# A nanobody against the molybdopterin synthase sulfur carrier subunit

The target is the molybdopterin synthase sulfur carrier subunit from a Planctomycetaceae bacterium.

Target sequence: MEKSQRQKSAMPTRLLWEPSNGEPVRSSWAMQITVKLMGFLKEKTPPGNTITLVDPTTVEELLNALDVPSELVQVTTINGSFEQDRSRQLADGDELSVIPPVGGG

Starting nanobody, numbered sequentially rather than by an antibody scheme: QVQLQESGGGLVQAGGSLRLSCAASGTSETPNLMGWYRQAPGKEREFVATIGRSGGTSYADSVKGRFTISRDNAKNTVYLQMNSLKPEDTAVYYCAVLMIDDGNTAYWGQGTQVTVSS

Structure prediction before any mutation:
């Protein structure tokens, strides 16, 4: 039973594929993660506050994609819950918050 | 449109080595993330290794110490050096790239077969 929604533009040609639903196979591998980067990390926020990743992927991979080194990450949360395991797999539609260390002063 | 050209797959005996390559073309931007995924018959698609634009790496536990990922940003090319191959590494290996700065779009190839015989 398919539950996915397709938000892609219309595909005027399907020259390479003849799938039963008419969609490219590659789109089924994508997942979207909402990201909330705090403090000075806000400059690294992707457009629309989302990042498209290949399913499956981990918190560590997402941080590498955003060029956020581990020393700039104090706290991460997934869907509001604290998560310290950077190898934790993300799921489509997850929200990741990243909070940097507060500067001394 | 980003295009991916994979190479380096094939048949190898257990204990052997292979080097996979994947070049991204059709963009002047350096991909934010490049990496490899694999899927064996009857198994779920598995993360293998990824590398960020600044060199941050991530590996699946099953390949740590045997596989090394690297990238050449000037060529928009990612490499996977696979050493000490085991029959369990047999799979279709897919190259993937993420272009955050160019439409926030992920691209992946059609895959290359790696077969490790005992």
């Amino acid at each position: 039973m398919e539950k996915s929604q397709r938000q892609k533009s219309a595909m005027p040609t399907r020259l390479l594929w003849e799938p039963s639903n008419g969609e490219p196979v590659r789109s089924s591998w994508a997942m979207q993660i909402t990201v909330k980067l705090m403090g000075f990390l806000k400059e690294k926020t992707p457009p629309g506050n989302t990042i498209t990743l290949v399913d499956p992927t981990t918190v560590e991979e997402l941080l590498n994609a955003l060029d956020v080194p581990s020393e700039l990450v104090q706290v991460t949360t997934i869907n509001g819950s604290f998560e310290q395991d950077r190898s934790r797999q993300l799921a489509d539609g997850d929200e990741l918050s990243v909070i940097p260390p507060v500067g001394g002063g | 449109q980003v295009q991916l050209q994979e190479s380096g797959g094939g048949l190898v005996q257990a204990g052997g080595s292979l080097r996979l390559s994947c070049a991204a073309s059709g963009t002047s931007e350096t991909p934010n993330l490049m990496g490899w995924y694999r899927q064996a018959p009857g198994k779920e698609r598995e993360f293998v290794a990824t590398i960020g634009r600044s060199g941050g790496t991530s590996y699946a536990d099953s390949v740590k110490g045997r596989f090394t990922i690297s990238r050449d940003n000037a060529k928009n090319t990612v490499y996977l050096q696979m050493n000490s191959l085991k029959p369990e590494d047999t799979a279709v290996y897919y190259c993937a790239v993420l272009m955050i700065d160019d439409g926030n779009t992920a691209y992946w190839g059609q895959g290359t077969q790696v077969t490790v015989s005992s």

All structures described here were modeled, and every binding outcome is a prediction drawn from them, not a measurement.

## CDR3 and CDR1 near the target's A65

The first step made the edit I100->L in the binder's CDR3, and it was expected to hurt. Isoleucine had rested against the target's P46, I51 and A65, whereas the leucine variant could not be placed reliably. The two side chains have the same size and similar hydrophobicity, so the site probably responded to shape: isoleucine branches one carbon closer to the backbone. The starting design remained the current lead.

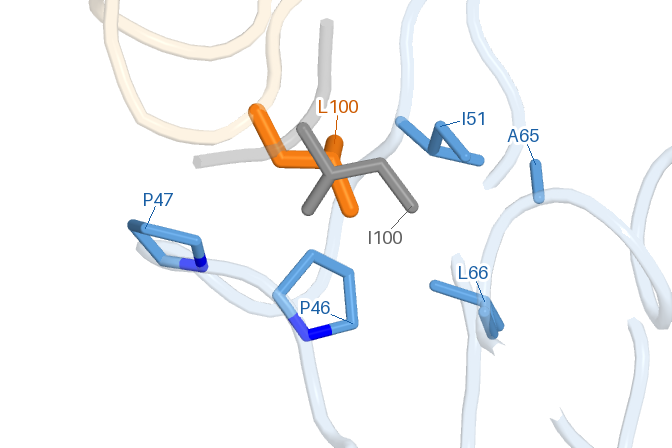
I100->L near the target's P46, I51 and A65, with the old side chain in gray, the new one in orange and target residues in blue. The close-ups each come from a single predicted structure, whose polar contacts are dashed; the text goes by what most predictions agree on, which may be fewer bonds.

The next step combined L33->N in CDR1 with G56->L in CDR2, and the predicted effect was negative. L33 had lain against the target's helical N64 and A65, while the backbone of G56 had hydrogen-bonded to that same N64. No dependable complex emerged. Either the loss of a nonpolar surface or the added bulk in place of glycine could have been responsible.

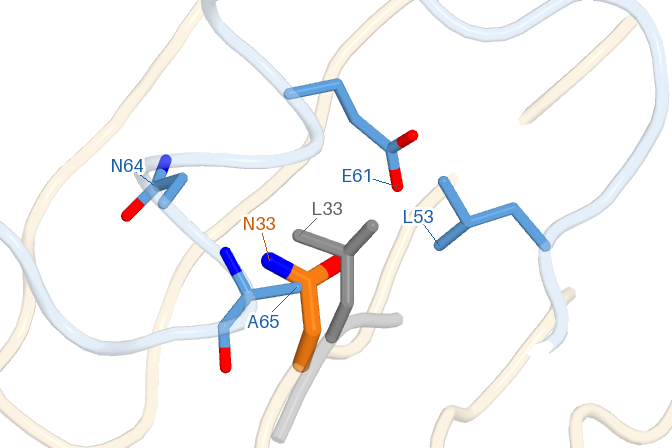
L33->N beside the target's L53, E61, N64 and A65.

Another CDR1 edit, N32->K, was expected to hurt badly. The asparagine had only grazed the target's N64 and A65, yet with lysine the binding position became uncertain. Such light contacts did not explain so large an effect, although the asparagine may have helped to shape its own loop.

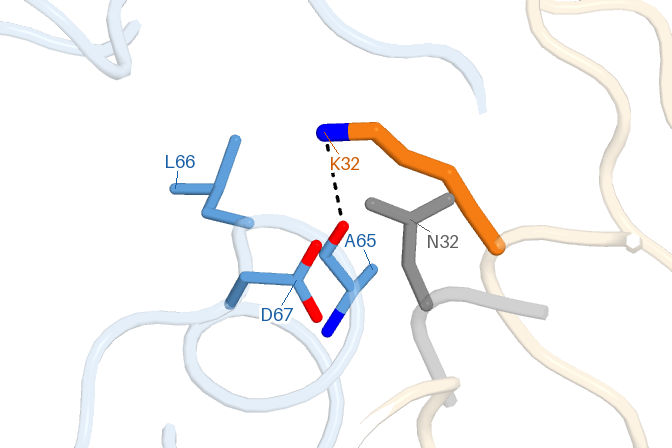
N32->K near the target's A65, L66 and D67.

## CDR2, its neighboring loops and the target's helix

Two CDR2 edits, T50->S and T57->K, were made together, with a positive predicted effect. Before and after, binder position 50 just brushed the target's E61, and position 57 just brushed E60 and N64. Serine removed a methyl group, and lysine brought a positive charge near an acidic part of the helix. Either could have been useful, but no new bond appeared and neither was tried alone. Both edits were carried forward in the current lead.

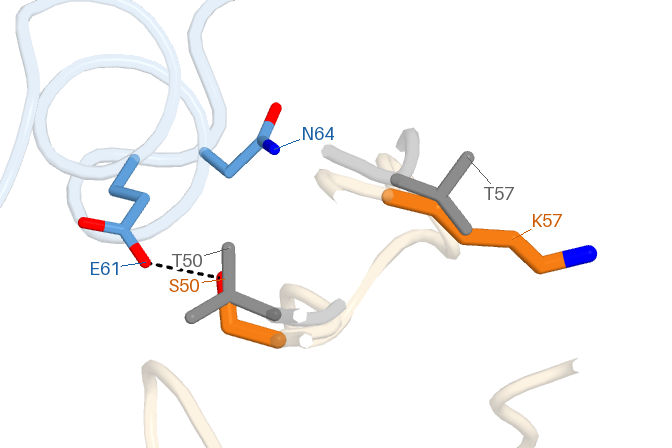
T50->S and T57->K near the target's E61 and N64.

Back in CDR3, I100->M was expected to hurt. Methionine kept isoleucine's contacts with the target's P46 and I51 but reached L66 in place of A65. Elsewhere, the binder's Y94 and W108 gained contacts with the target's W29 and W17, respectively, while the backbone of the binder's N104 lost its hydrogen bond to the target's T52. The longer, more flexible side chain may have disturbed the seating of CDR3 by more than the new contacts repaid.

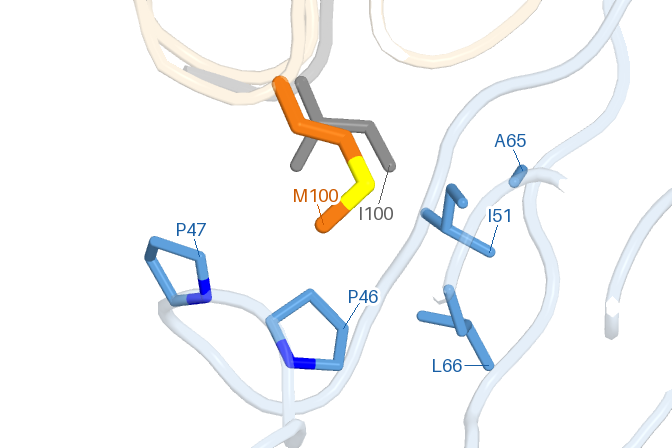
I100->M among the target's P46, I51, A65 and L66.

For S58->L in CDR2, the predicted effect was strongly negative. Serine had both touched the target's E60 and hydrogen-bonded to it. Leucine lay against E60 and E61 but could offer no such bond, and the nanobody shifted, bringing its L33 against the target's E61. Replacing a hydroxyl with hydrocarbon probably left the glutamate partly covered without a polar partner.

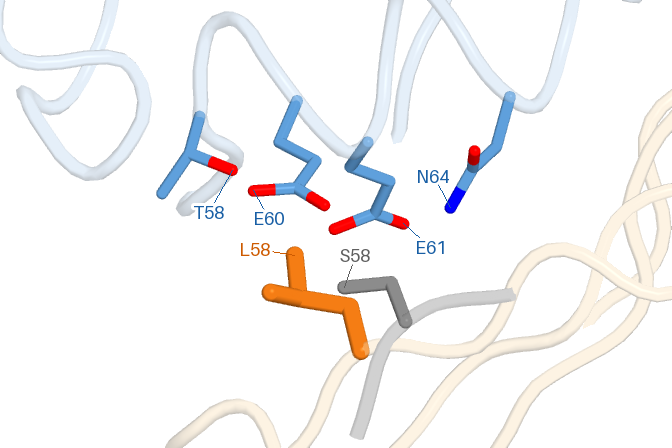
S58->L beside the target's E60, E61 and N64.

The edit L33->V was also expected to hurt considerably. Leucine had covered the target's N64 and A65, and the valine variant found no convincing placement. Valine is nonpolar too, but it is shorter and branches nearer the backbone, which suggested that this position needed leucine's reach and shape to meet the helix.

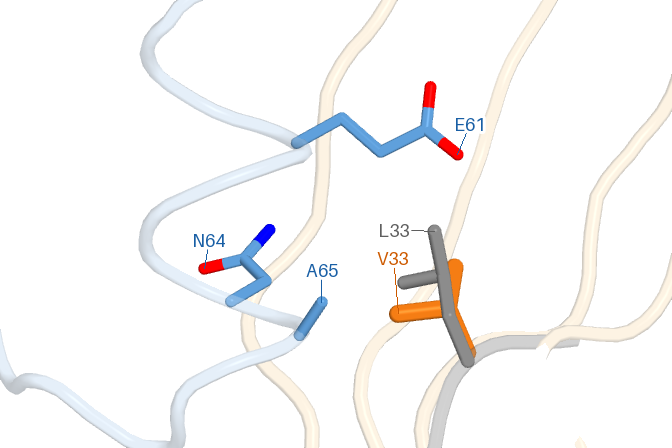
L33->V facing the target's E61, N64 and A65.

In CDR3, N104->L had a large negative predicted effect. The asparagine side chain had hydrogen-bonded to the backbone of the target's T50 and T52 and touched I51, while its own backbone also bonded to T52. With leucine, the complex could not be modeled with confidence. Exposed backbone groups along a strand favor polar partners, and leucine, though similar in size, had no amide to offer them.

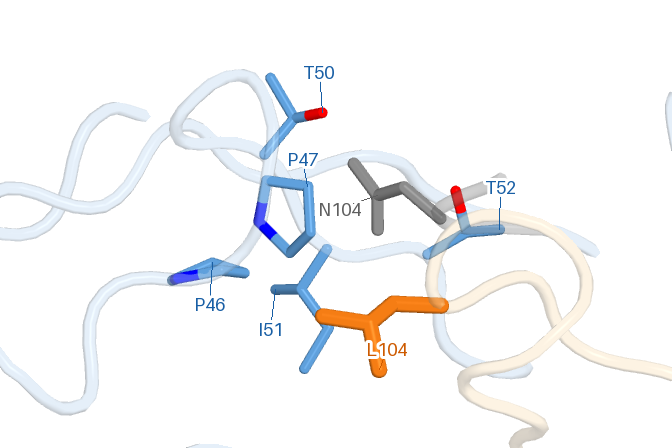
N104->L beside the target's T50, I51 and T52.

Pairing S50->R with S58->L in CDR2 was expected to hurt severely. The two serines had faced the target's E61 and E60, the first in light contact and the second through a hydrogen bond. The variant had no reliable orientation. Because S58->L had been strongly unfavorable alone, this step said little about arginine, except that it did not rescue the design.

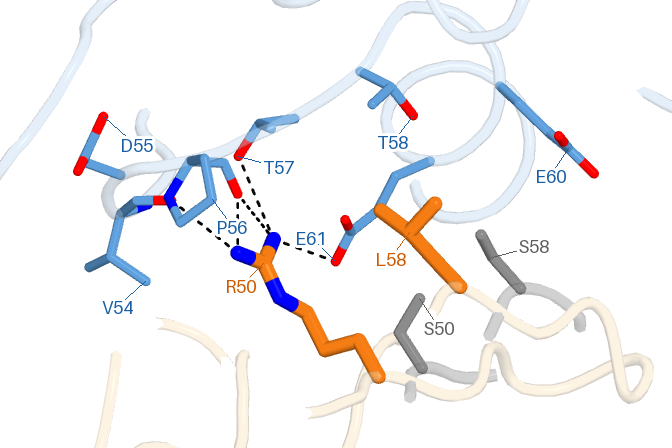
S50->R and S58->L near the target's P56, T57, E60 and E61.

## The target's strand and the adjoining helix

The CDR3 edit L98->Q was expected to help. Leucine had contacted the target's I51; glutamine kept that contact, extended to L53 and hydrogen-bonded to the backbone of T52. The nanobody shifted, so that its L33 met the target's E61 and its A106 met the target's L53. In exchange, the binder's I100 left A65, and the side chain of its N104 let go of I51 and the T52 backbone. The benefit could have come from the new bond or from the broader fit against the strand. Q98 became part of the current lead.

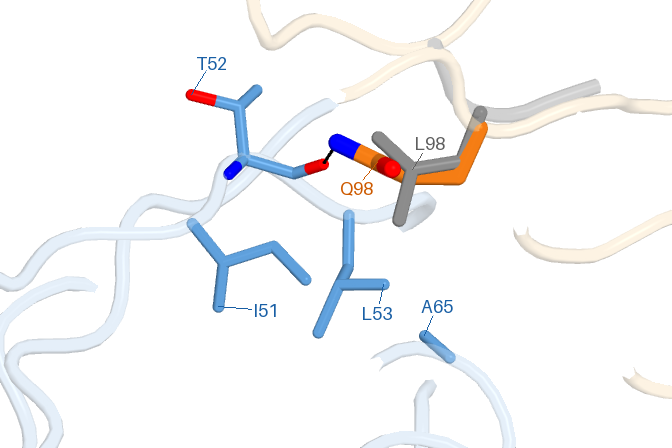
L98->Q beside the target's I51, T52 and L53.

With S58->E, the predicted effect was sharply negative, and the binding position was left unresolved. The edit replaced serine's hydrogen bond donor with a carboxylate facing the target's E60, with E61 nearby. Repulsion between like charges was a plausible cause, possibly compounded by the greater length.

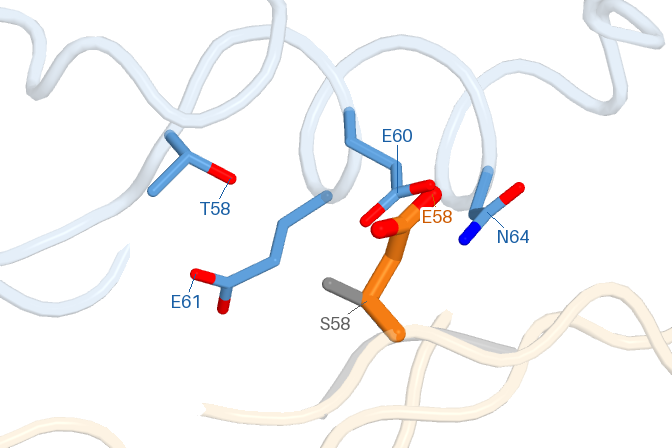
S58->E, overlaid on the earlier design's pose, near the target's E60, E61 and N64.

At the same position, S58->Y was likewise expected to hurt greatly. Tyrosine retained a hydroxyl but held it at the far end of a large ring, and no trustworthy complex replaced the one in which serine bonded to the target's E60. Nonpolar, acidic and aromatic replacements had now all fared poorly, implying a need for a small donor close to the backbone.

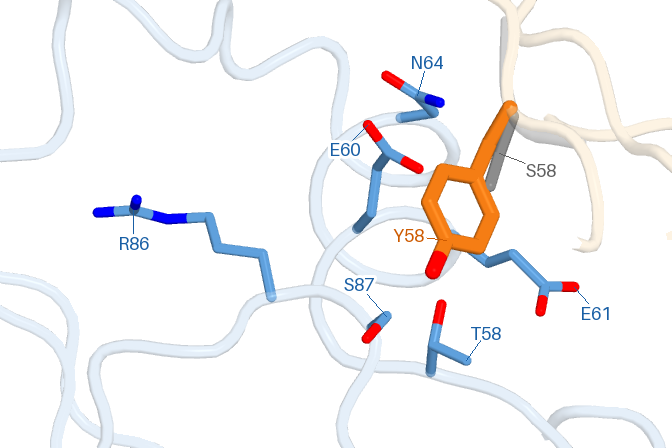
S58->Y, overlaid on the earlier design's pose, near the target's E60, E61, R86 and S87.

The predicted effect of L33->W in CDR1 was strongly negative. Tryptophan kept leucine's contacts with the target's N64 and A65 but exchanged E61 for L53. The binder's framework residue Y37 lost a hydrogen bond to the target's E61, while its W108 gained a contact with the target's R26. The large ring probably altered how the nanobody sat on the helix. Together with valine, it pointed to a narrow tolerance for size and shape here.

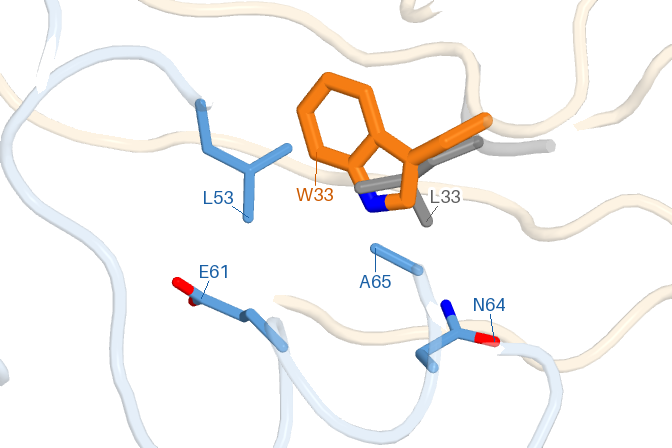
L33->W among the target's L53, E61, N64 and A65.

Returning to CDR3, Q98->V was expected to help. Valine preserved the contacts with the target's I51 and L53 but gave up glutamine's hydrogen bond to the T52 backbone. The side chain of the binder's N104 recovered its own bond to that backbone, while A106 lost touch with the target's L53. Position 98 therefore did not need to be polar. Both glutamine and valine reached L53, which leucine had not, and valine may have done so while leaving the strand's backbone free for N104. The current lead now carried V98.

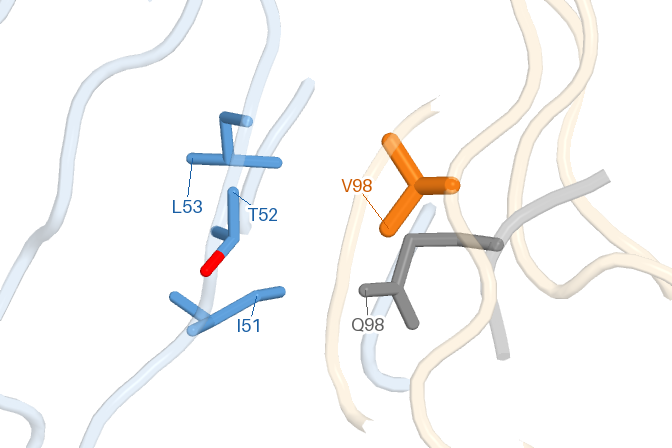
Q98->V against the target's I51, T52 and L53.

## CDR3 and the loops flanking the helix

The combination of I100->M and T105->I in CDR3 was expected to make little difference. Methionine added the target's L66 to the existing contacts with P46 and I51. Threonine had skimmed the target's V25 and T52, but isoleucine made no lasting contact. Elsewhere, the binder's Y37 and S50 gained hydrogen bonds to the target's T57 and E61, respectively, and its N104 touched I51 again. Methionine had been unfavorable earlier, so either I105 or the changed surroundings may have offset its cost. Neither edit was kept.

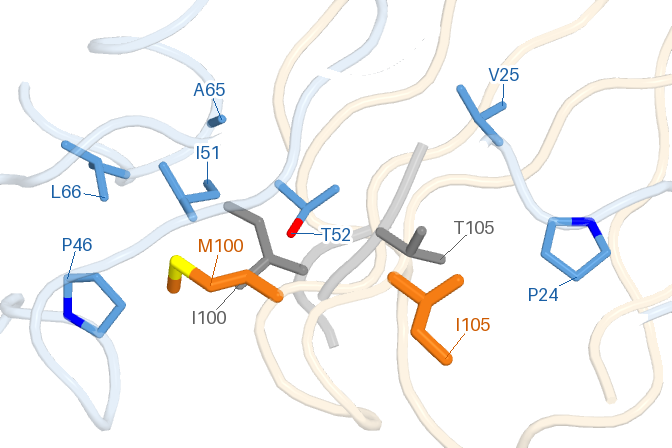
I100->M and T105->I near the target's V25, P46, I51, T52 and L66.

A strongly negative effect was predicted for L33->D. Leucine had rested on the target's E61, N64 and A65, and with aspartate the nanobody had no well-defined placement. The edit removed a fitted nonpolar surface and introduced a negative charge near E61, either of which could have disrupted the contact with the helix.

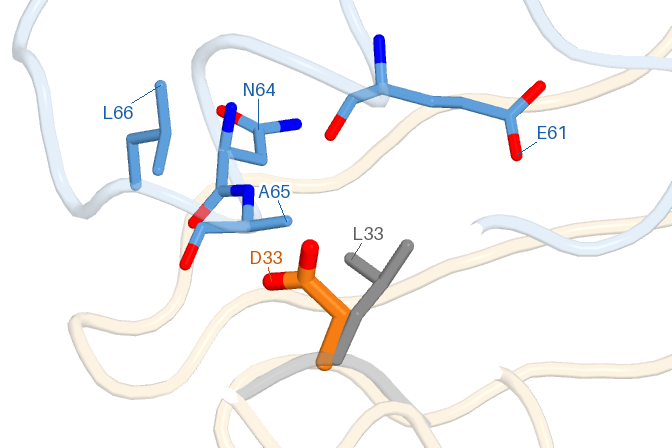
L33->D, overlaid on the earlier design's pose, near the target's E61, N64 and A65.

Making G56->W in CDR2 together with I100->D in CDR3 was expected to hurt heavily. Glycine had bonded through its backbone to the target's N64, and isoleucine had lain against P46 and I51. The variant's complex was too uncertain to interpret. Tryptophan may have crowded the helix, and aspartate would have been a poor match for a nonpolar patch, but the step could not separate the two.

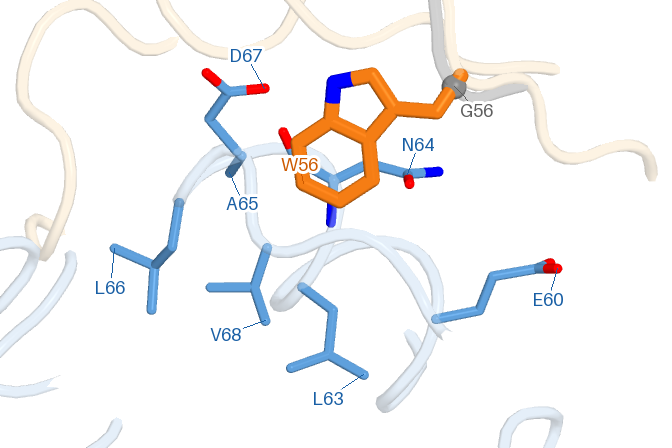
G56->W, overlaid on the earlier design's pose, near the target's E60, N64 and D67.

For N104->R, the predicted effect was negative. The binder's backbone bond to the target's T52 survived, and arginine touched and hydrogen-bonded to T50. However, asparagine's side-chain bonds to the backbone of T50 and T52 were gone. The penalty was milder than leucine's had been in an earlier design, suggesting that polarity mattered but that a short amide matched the strand better.

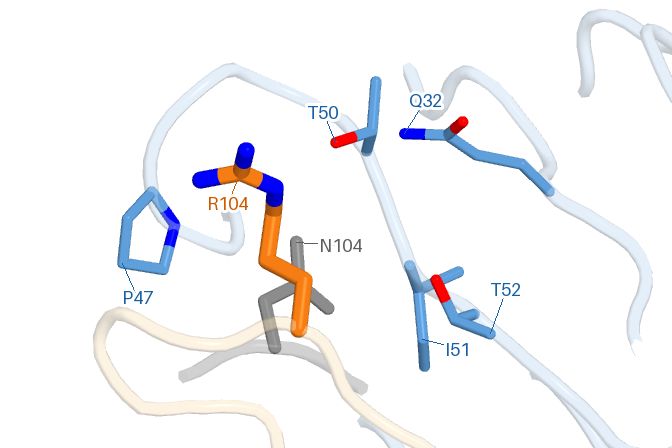
N104->R beside the target's T50, I51 and T52.

The CDR2 edit S50->K was expected to hurt substantially. Serine had made only glancing contact with the target's E61, and although lysine might have paired with that glutamate, no credible complex resulted. Threonine and serine had both been accommodated, while the lysine and arginine variants had not, so limited space probably outweighed any attraction between charges.

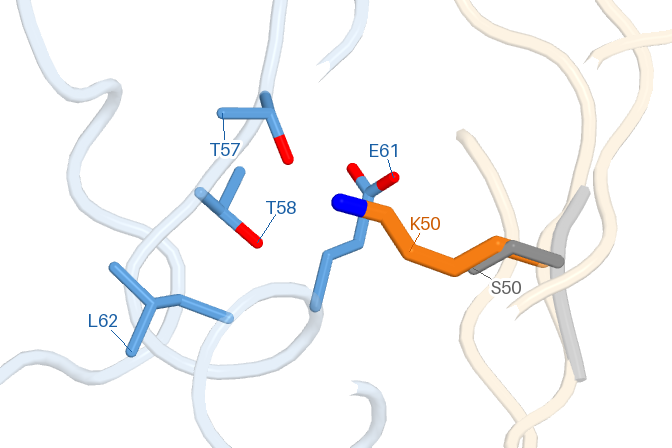
S50->K, overlaid on the earlier design's pose, near the target's T57, E61 and L62.

## The interface as a whole

The best design was the lead established by Q98->V. It differed from the start by T50->S, T57->K and L98->V, was predicted to bind far better, and had a confidently modeled interface.

Final nanobody: QVQLQESGGGLVQAGGSLRLSCAASGTSETPNLMGWYRQAPGKEREFVASIGRSGGKSYADSVKGRFTISRDNAKNTVYLQMNSLKPEDTAVYYCAVVMIDDGNTAYWGQGTQVTVSS

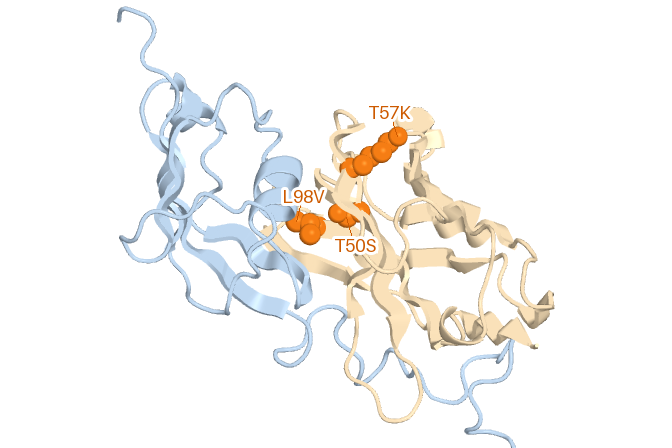
The final complex, with the target in pale blue, the binder in pale orange and the side chains that differ from the start as orange spheres.

Along the target's strand, the predictions favored compact, branched nonpolar side chains in CDR3: V98 against the target's I51 and L53, and I100 against P46 and I51. Beside them, the short amide of the binder's N104 was the preferred partner for the backbone of the target's T50 and T52.

At the target's helix, they favored leucine at binder position 33, covering E61, N64 and A65, and serine at position 58, bonding to E60. A small residue suited binder position 50, with S50 and K57 supported only as a pair. The binder's N32 was best left alone, as was G56, although that glycine was never changed by itself.

Other contacts went untested by any edit. The binder's S54 bonded to the target's D67, and its Y107 lay against P24. In the framework, Y37 bonded to the backbone of the target's V54 and P56, F47 touched E61, and R45 formed a salt bridge with D55 and joined Y94 and W108 around the target's W29.

Overall, the predictions favored close fit over added bulk. They argued against acidic side chains facing the target's E60 and E61, long basic ones at binder position 50, a larger or smaller residue at position 33, and hydrocarbon in place of the hydrogen-bonding groups at positions 58 and 104.